# Shaping a minibinder against a replicative DNA helicase

The target is a gammaproteobacterial sequence annotated as a replicative DNA helicase, and may be a single domain of it. Its binding site is a largely helical surface where acidic side chains lie among hydrophobic patches.

Target sequence: MINTKIYHSTYVLAEKLLDADSADDKKTFDMLYVQLTDLCIENEKANKDHPEQWETLADFTEDLDEALVIYQKALDKASAIQSKEHLSSIAFSMAELQSELGQTEAAIKSLQSAKITASKLDNKAFKVEINQRLTKLLAE

Starting minibinder, 80 residues: SSSIEFFLRQLLIFVRRPLIFAKDNGSSIEEELELIKRAIELLKKRADPDDEEVKEAIKIFKEQYDALEKEANDKKVFEQ

Structure prediction before any mutation:
């Protein structure tokens, strides 16, 4: 069971990061990114870690190769707690970045993983999105 | 990629995540509809709405909105 405090802290920072980027305010964005990074490190050291915070950090990491490294860390933590929600969400995001980087085979594997873990979710829209993206990549 | 591509990725993720976890965390379809509207507003604030990539993103958000709104209406009919 996830700590509601981690979701709230992470969401507050994510919303502020999105607002800063929407205003094209790089200075505020970079400051908030450091705060999110520090939150992740502090919670990990305190044994209060969760994949949600690392997934969020990766979501806001602009360099694609760096973001993939952080997504892998989030994926490992999601696997450790057997969270199908985070496993499928992270794998889908990794596939999007891998596709942008031209790593089509890796993107297909990530989407296939997302499809398997998402099969147990009650989120029809997300399942459809995964299947549509996978079909598109396989046809290429 | 450009800073606008990064911003678009952030918006798509921001909209998608509550959908993935909403039913587990008590979020409502109405809250998700408002998040999609906010994503469109933020995109129009940040970028030129005549940009082809921006137009495509807005189209995707509107399609997600319509699908979710239809799901919400179907659920009300079923429950009534």
């Amino acid at each position: 069971m996830i700590n509601t405090k981690i979701y709230h802290s992470t969401y507050v920072l994510a919303e502020k990061l999105l607002d800063a980027d929407s205003a094209d305010d790089k200075k505020t964005f970079d400051m908030l990114y450091v705060q999110l990074t520090d939150l992740c490190i502090e919670n990990e050291k305190a044994n209060k870690d969760h994949p949600e915070q690392w997934e969020t950090l990766a979501d806001f990491t602009e360099d694609l190769d760096e973001a993939l490294v952080i997504y892998q860390k989030a994926l490992d933590k999601a696997s450790a707690i057997q969270s199908k929600e985070h496993l499928s969400s992270i794998a889908f995001s990794m596939a999007e970045l891998q596709s942008e980087l031209g790593q089509t085979e890796a993107a297909i594997k990530s989407l296939q993983s997302a499809k398997i873990t998402a099969s147990k979710l009650d989120n029809k829209a997300f399942k459809v999105e995964i299947n549509q993206r996978l079909t598109k990549l396989l046809a290429e | 990629s450009s800073s606008i591509e990064f911003f678009l990725r952030q918006l798509l993720i921001f909209v998608r995540r509550p959908l993935i976890f909403a039913k587990d965390n008590g979020s409502s379809i109405e809250e998700e509809l408002e998040l999609i509207k906010r994503a469109i507003e933020l995109l129009k604030k940040r970028a030129d709405p005549d940009d082809e990539e921006v137009k495509e993103a807005i189209k995707i958000f509107k399609e997600q909105y319509d699908a979710l709104e239809k799901e919400a209406n179907d659920k009300k009919v079923f429950e009534q």

The binder lays helix 1 across this site, with helix 2 alongside. All structures and binding effects described here are computed, and none is measured. Each candidate is made from the best design so far and compared with it.

## Along helix 1

Up, down or flat: how does F21I affect predicted binding?

Far down. Binder F21 rests against target E85 and H86, and with isoleucine the binder cannot be placed reliably. A side chain that branches beside the backbone may fit this helical position poorly.

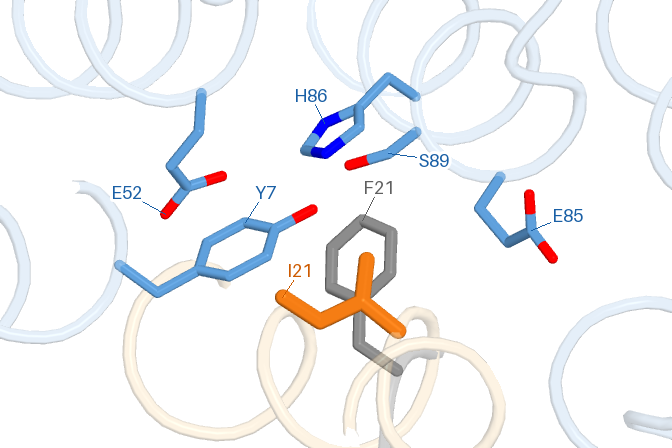
F21I, with the old side chain in gray, the new in orange, and target residues including E85 and H86 in blue. Only one of the repeated predictions is pictured each time, with dashes for its possible hydrogen bonds; the text goes by what most predictions agree on, which may be fewer bonds.

Would you expect R16K to destabilise the complex?

Yes, the prediction is a much less stable complex. Binder R16 lies against target F92 and F126 and forms salt bridges with E96 and E129. Lysine keeps the charge but yields no dependable pose, suggesting that arginine's reach and flat guanidinium group matter.

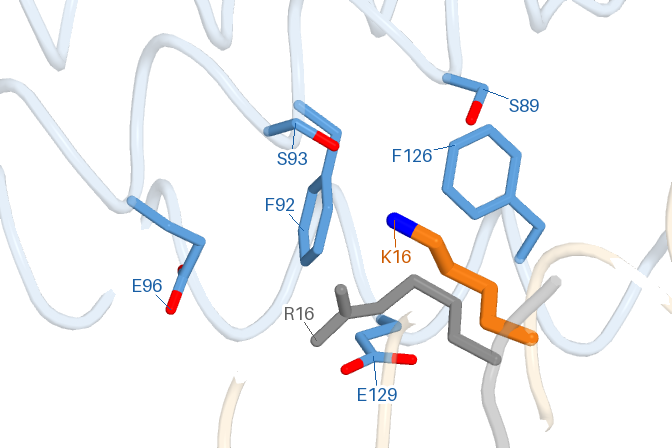
R16K beside target F92, E96, F126 and E129.

Before I order R16P, does it hurt binding?

Yes, predicted binding suffers badly, and no clear binding mode emerges. Proline cannot reproduce the arginine's salt bridges to target E96 and E129, and it probably distorts the helix too.

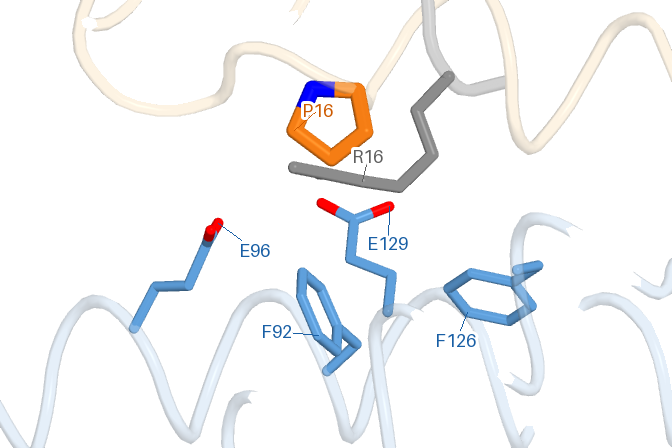
R16P laid onto the earlier pose, with target F92, E96, F126 and E129.

Do F6A and L11I together send binding up, down or nowhere?

Sharply down, by prediction. Binder F6 covers target F29, F60, T61 and E62, while binder L11 touches target L18. The candidate's placement is uncertain. Losing the ring is a plausible cause, but the two effects cannot be separated.

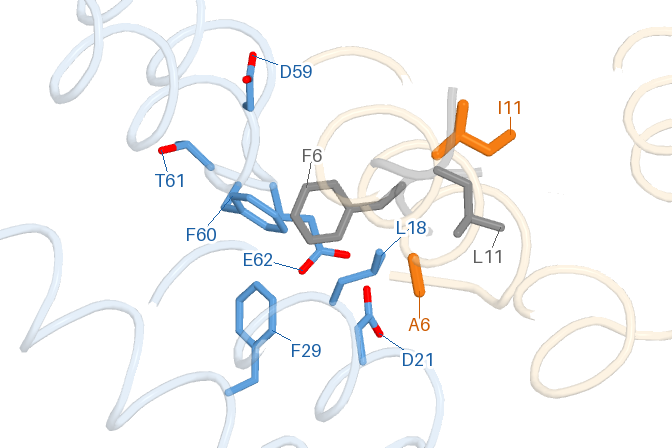
F6A and L11I laid onto the earlier pose, near target L18, F29 and F60.

Is S3I likely to destabilise the complex?

Yes, computed stability falls. Binder S3 grazes target E62, whereas isoleucine finds no lasting partner. Elsewhere, binder Q10 trades its hydrogen bond with target D21 for one to the D59 backbone, and binder R16 shifts its packing from target F126 to E129. The cost may come from this resettling.

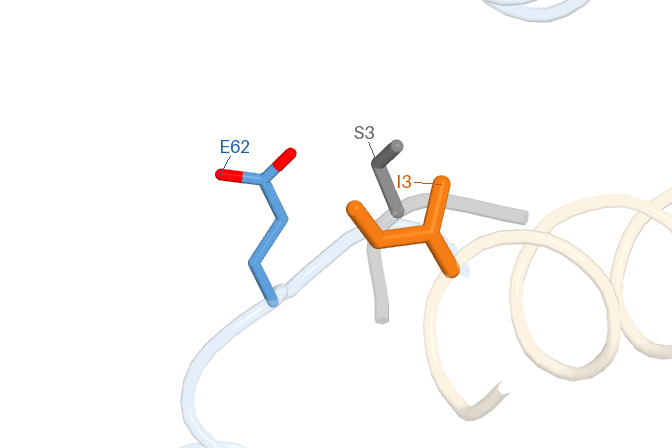
S3I beside target E62.

If R17Y goes on the order sheet, will binding suffer?

Yes, a large loss is predicted. Binder R17 forms salt bridges with target E52 and D59 and a hydrogen bond with T56. Tyrosine gives no trustworthy pose, probably because a neutral ring cannot complement this acidic patch. The starting design remains the best design so far.

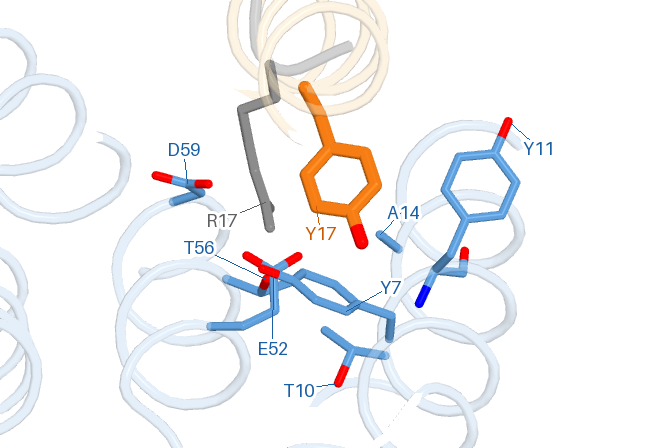
R17Y laid onto the earlier pose, with target E52, T56 and D59.

## Helix 2 and the aromatic contacts of helix 1

Up, down or flat: what does R46N do to binding?

Down, in the prediction. From helix 2, binder R46 pairs with target D21 and D24, hydrogen-bonds to the D21 backbone and leans on S22. Asparagine leaves the pose in doubt, and is presumably too short, as well as uncharged, to take over.

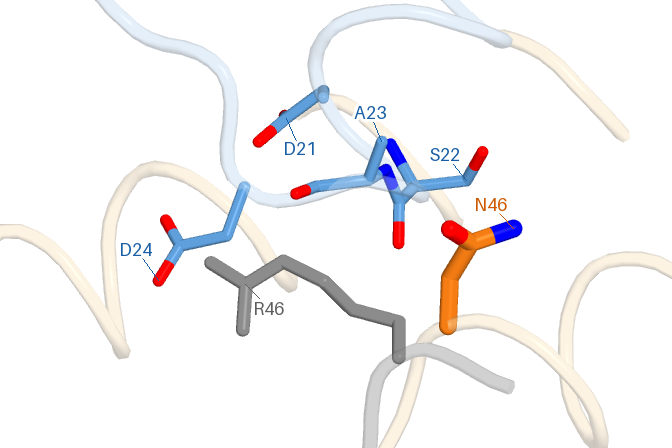
R46N laid onto the earlier pose, near target D21, S22 and D24.

Would you expect F21Y to weaken the complex?

Yes, it is predicted to, though less than F21I. Tyrosine retains the ring that meets target E85 and H86, yet no convincing pose results. Its added hydroxyl may be hard to accommodate.

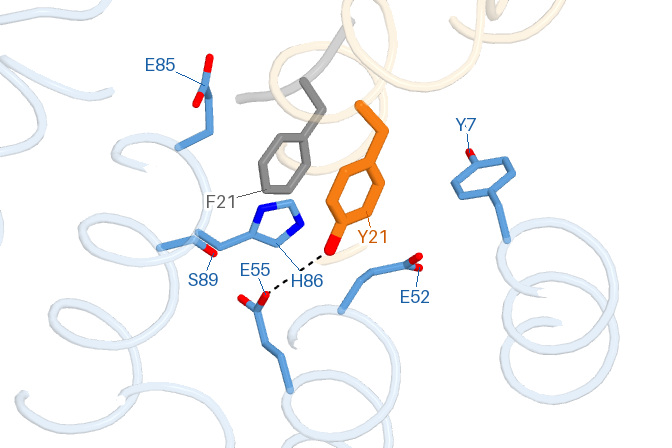
F21Y among target Y7, E85, H86 and S89.

Before I commit to F7M, does it harm binding?

Yes, modelled binding suffers. Binder F7 sits against target L18, D21 and S22, while methionine's contacts cannot be assigned with confidence. A flexible chain may cover this patch less well than a rigid ring.

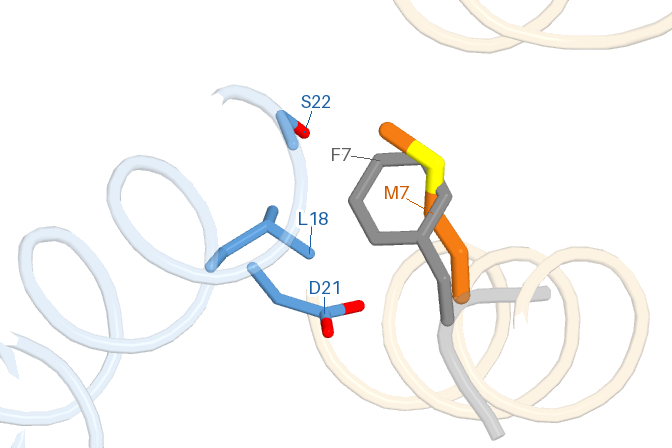
F7M with target L18, D21 and S22.

With F14L, is binding up, down or flat?

Predicted binding is far down. Binder F14 nestles against target Y11, E15 and L18, and leucine produces no well-defined arrangement. Hydrophobicity alone seems insufficient without the ring's breadth. No mutation has been carried forward up to this point.

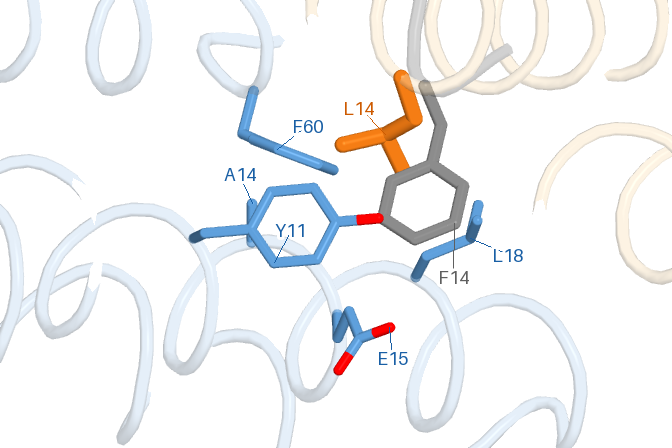
F14L near target Y11, A14, E15 and L18.

## Around and between the main contacts

Should E5K be expected to destabilise the complex?

No, the complex is predicted to be more stable, and E5K is kept. Both side chains only brush target E100, and binder R38 stops packing against target E15, so direct contacts do not explain the gain. Replacing a negative charge with a positive one near an acidic surface may help at longer range.

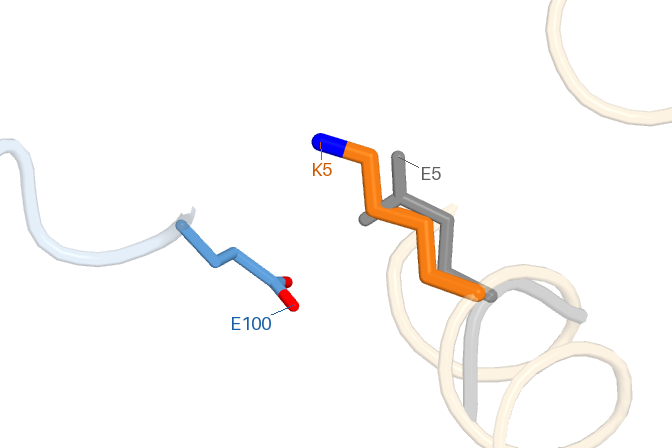
E5K beside target E100.

Before I order P18Q with K45Q, does the pair hurt binding?

No, it is predicted to help, and both join E5K. Binder P18 has no persistent target contact, but Q18 reaches target Y11. Position 45 makes no stable contact either way. Binder F14 also gains packing with target A14, while binder Q10 loses packing with target D21. Removing a proline may steady helix 1, though neither mutation can be credited alone.

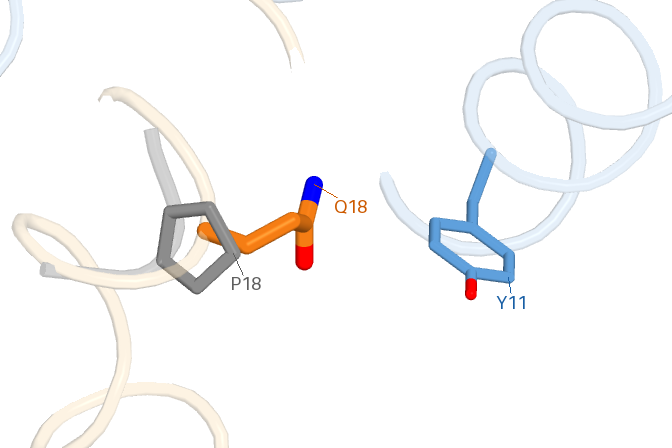
P18Q beside target Y11.

Up, down or flat: where does I13A take binding?

Up, as computed, so I13A enters the best design so far. Binder I13 presses on target D59, which alanine hardly reaches. Binder R16 loses its salt bridge to target E96, but binder Q45 and the L42 backbone gain hydrogen bonds to target S22. Less hydrophobic bulk against an aspartate may let the helices settle more favorably.

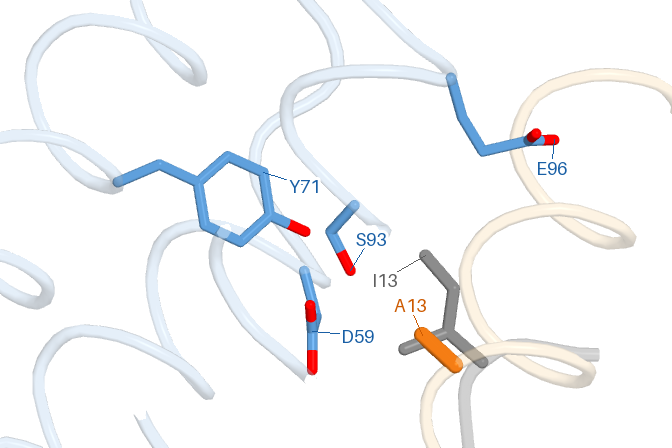
I13A with target D59, Y71, S93 and E96.

## Helix 3 and the ends of helix 1

Would E79A destabilise the complex?

No, predicted stability stays about the same, and the mutation is not kept. Neither glutamate nor alanine at this helix 3 position holds any contact with the target, which probably explains the indifference.

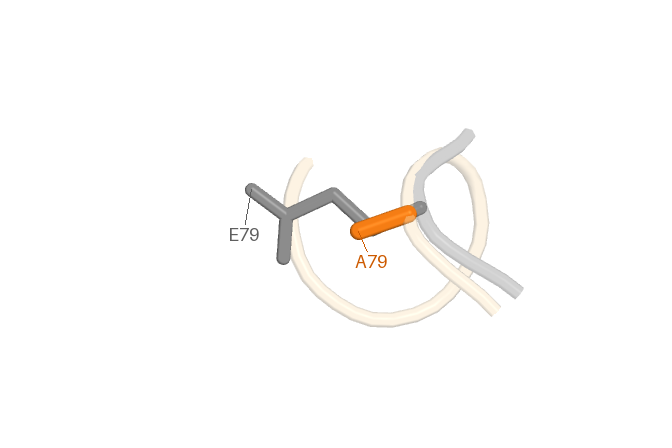
E79A, with no target residue close enough to draw.

If I order S2R together with F21L, does binding suffer?

No, the pair is predicted to be essentially neutral, and is not carried forward. Binder S2 skims target E62, whereas R2 lies against target D21, K26 and F29, with a salt bridge to D21. Binder L21 keeps the phenylalanine's contacts with target E85 and H86 and adds Y7. Extra contacts thus need not improve a design. Leucine may be tolerated, or the two mutations may offset each other.

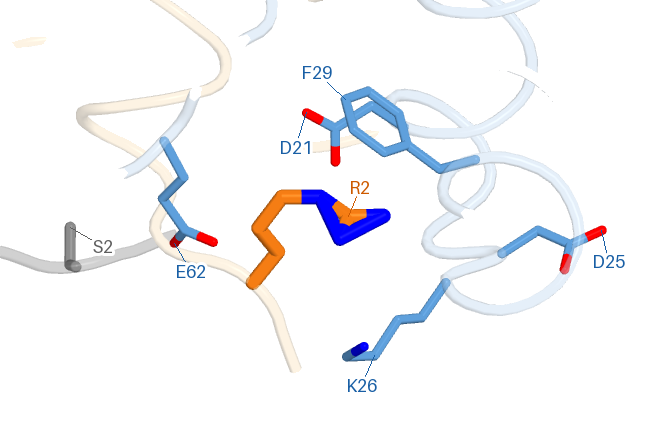
S2R, with the old binder laid onto the new pose, near target D21, K26 and F29.

Up, down or flat: how do F6L and I60A together affect binding?

Down, by prediction, so neither is kept. Binder L6 retains target E62 but loses the ring's contacts with F29, F60 and T61. On helix 3, I60A removes a faint contact with target E129. Hydrogen bonds from binder R9 to the target E62 backbone and from binder Q10 to target D21 also disappear. The missing ring is the likelier cause, but is not tested alone.

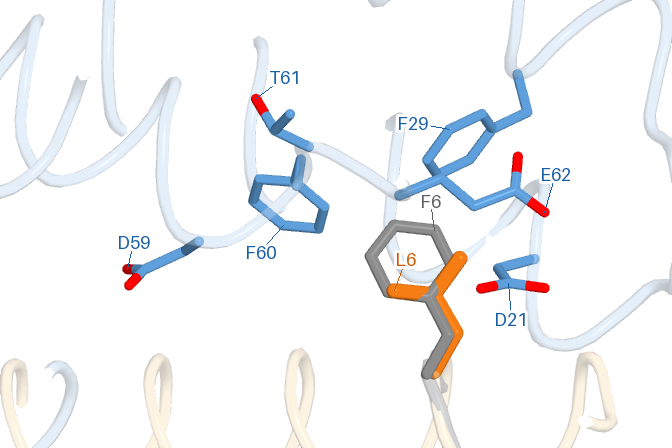
F6L among target F29, F60, T61 and E62.

## The whole interface

The best design overall carries E5K, I13A, P18Q and K45Q. It is predicted to bind far better than the start, and its interface is modelled with confidence.

Final sequence: SSSIKFFLRQLLAFVRRQLIFAKDNGSSIEEELELIKRAIELLKQRADPDDEEVKEAIKIFKEQYDALEKEANDKKVFEQ

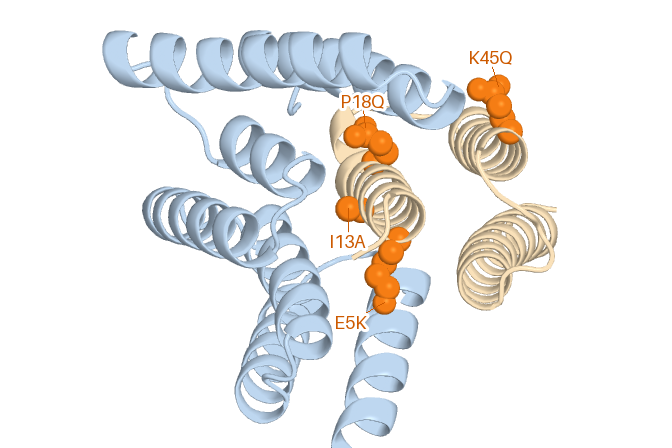
The final complex, with the target in pale blue, the binder in pale orange and the side chains changed from the start as orange spheres.

What does this target want from a binder?

The predictions favor arginines facing its acidic patches: binder R16 at target E129, binder R17 at target E52, E55 and D59, and binder R46 at target D21 and D24. They favor phenylalanine at binder positions 7 and 14, along the target stretch from Y11 to S22, and probably at position 6, over target F29 and F60. Binder position 21 suits phenylalanine, and possibly leucine, better than isoleucine or tyrosine.

Around these anchors, the binder fares better with lysine at 5, a small alanine at 13, and glutamines at 18 and 45, tested only as a pair. The predictions argue against isoleucine at 3, proline at 16, trimming the rings at 7 and 14, and replacing the anchoring arginines, even with lysine in the case of R16.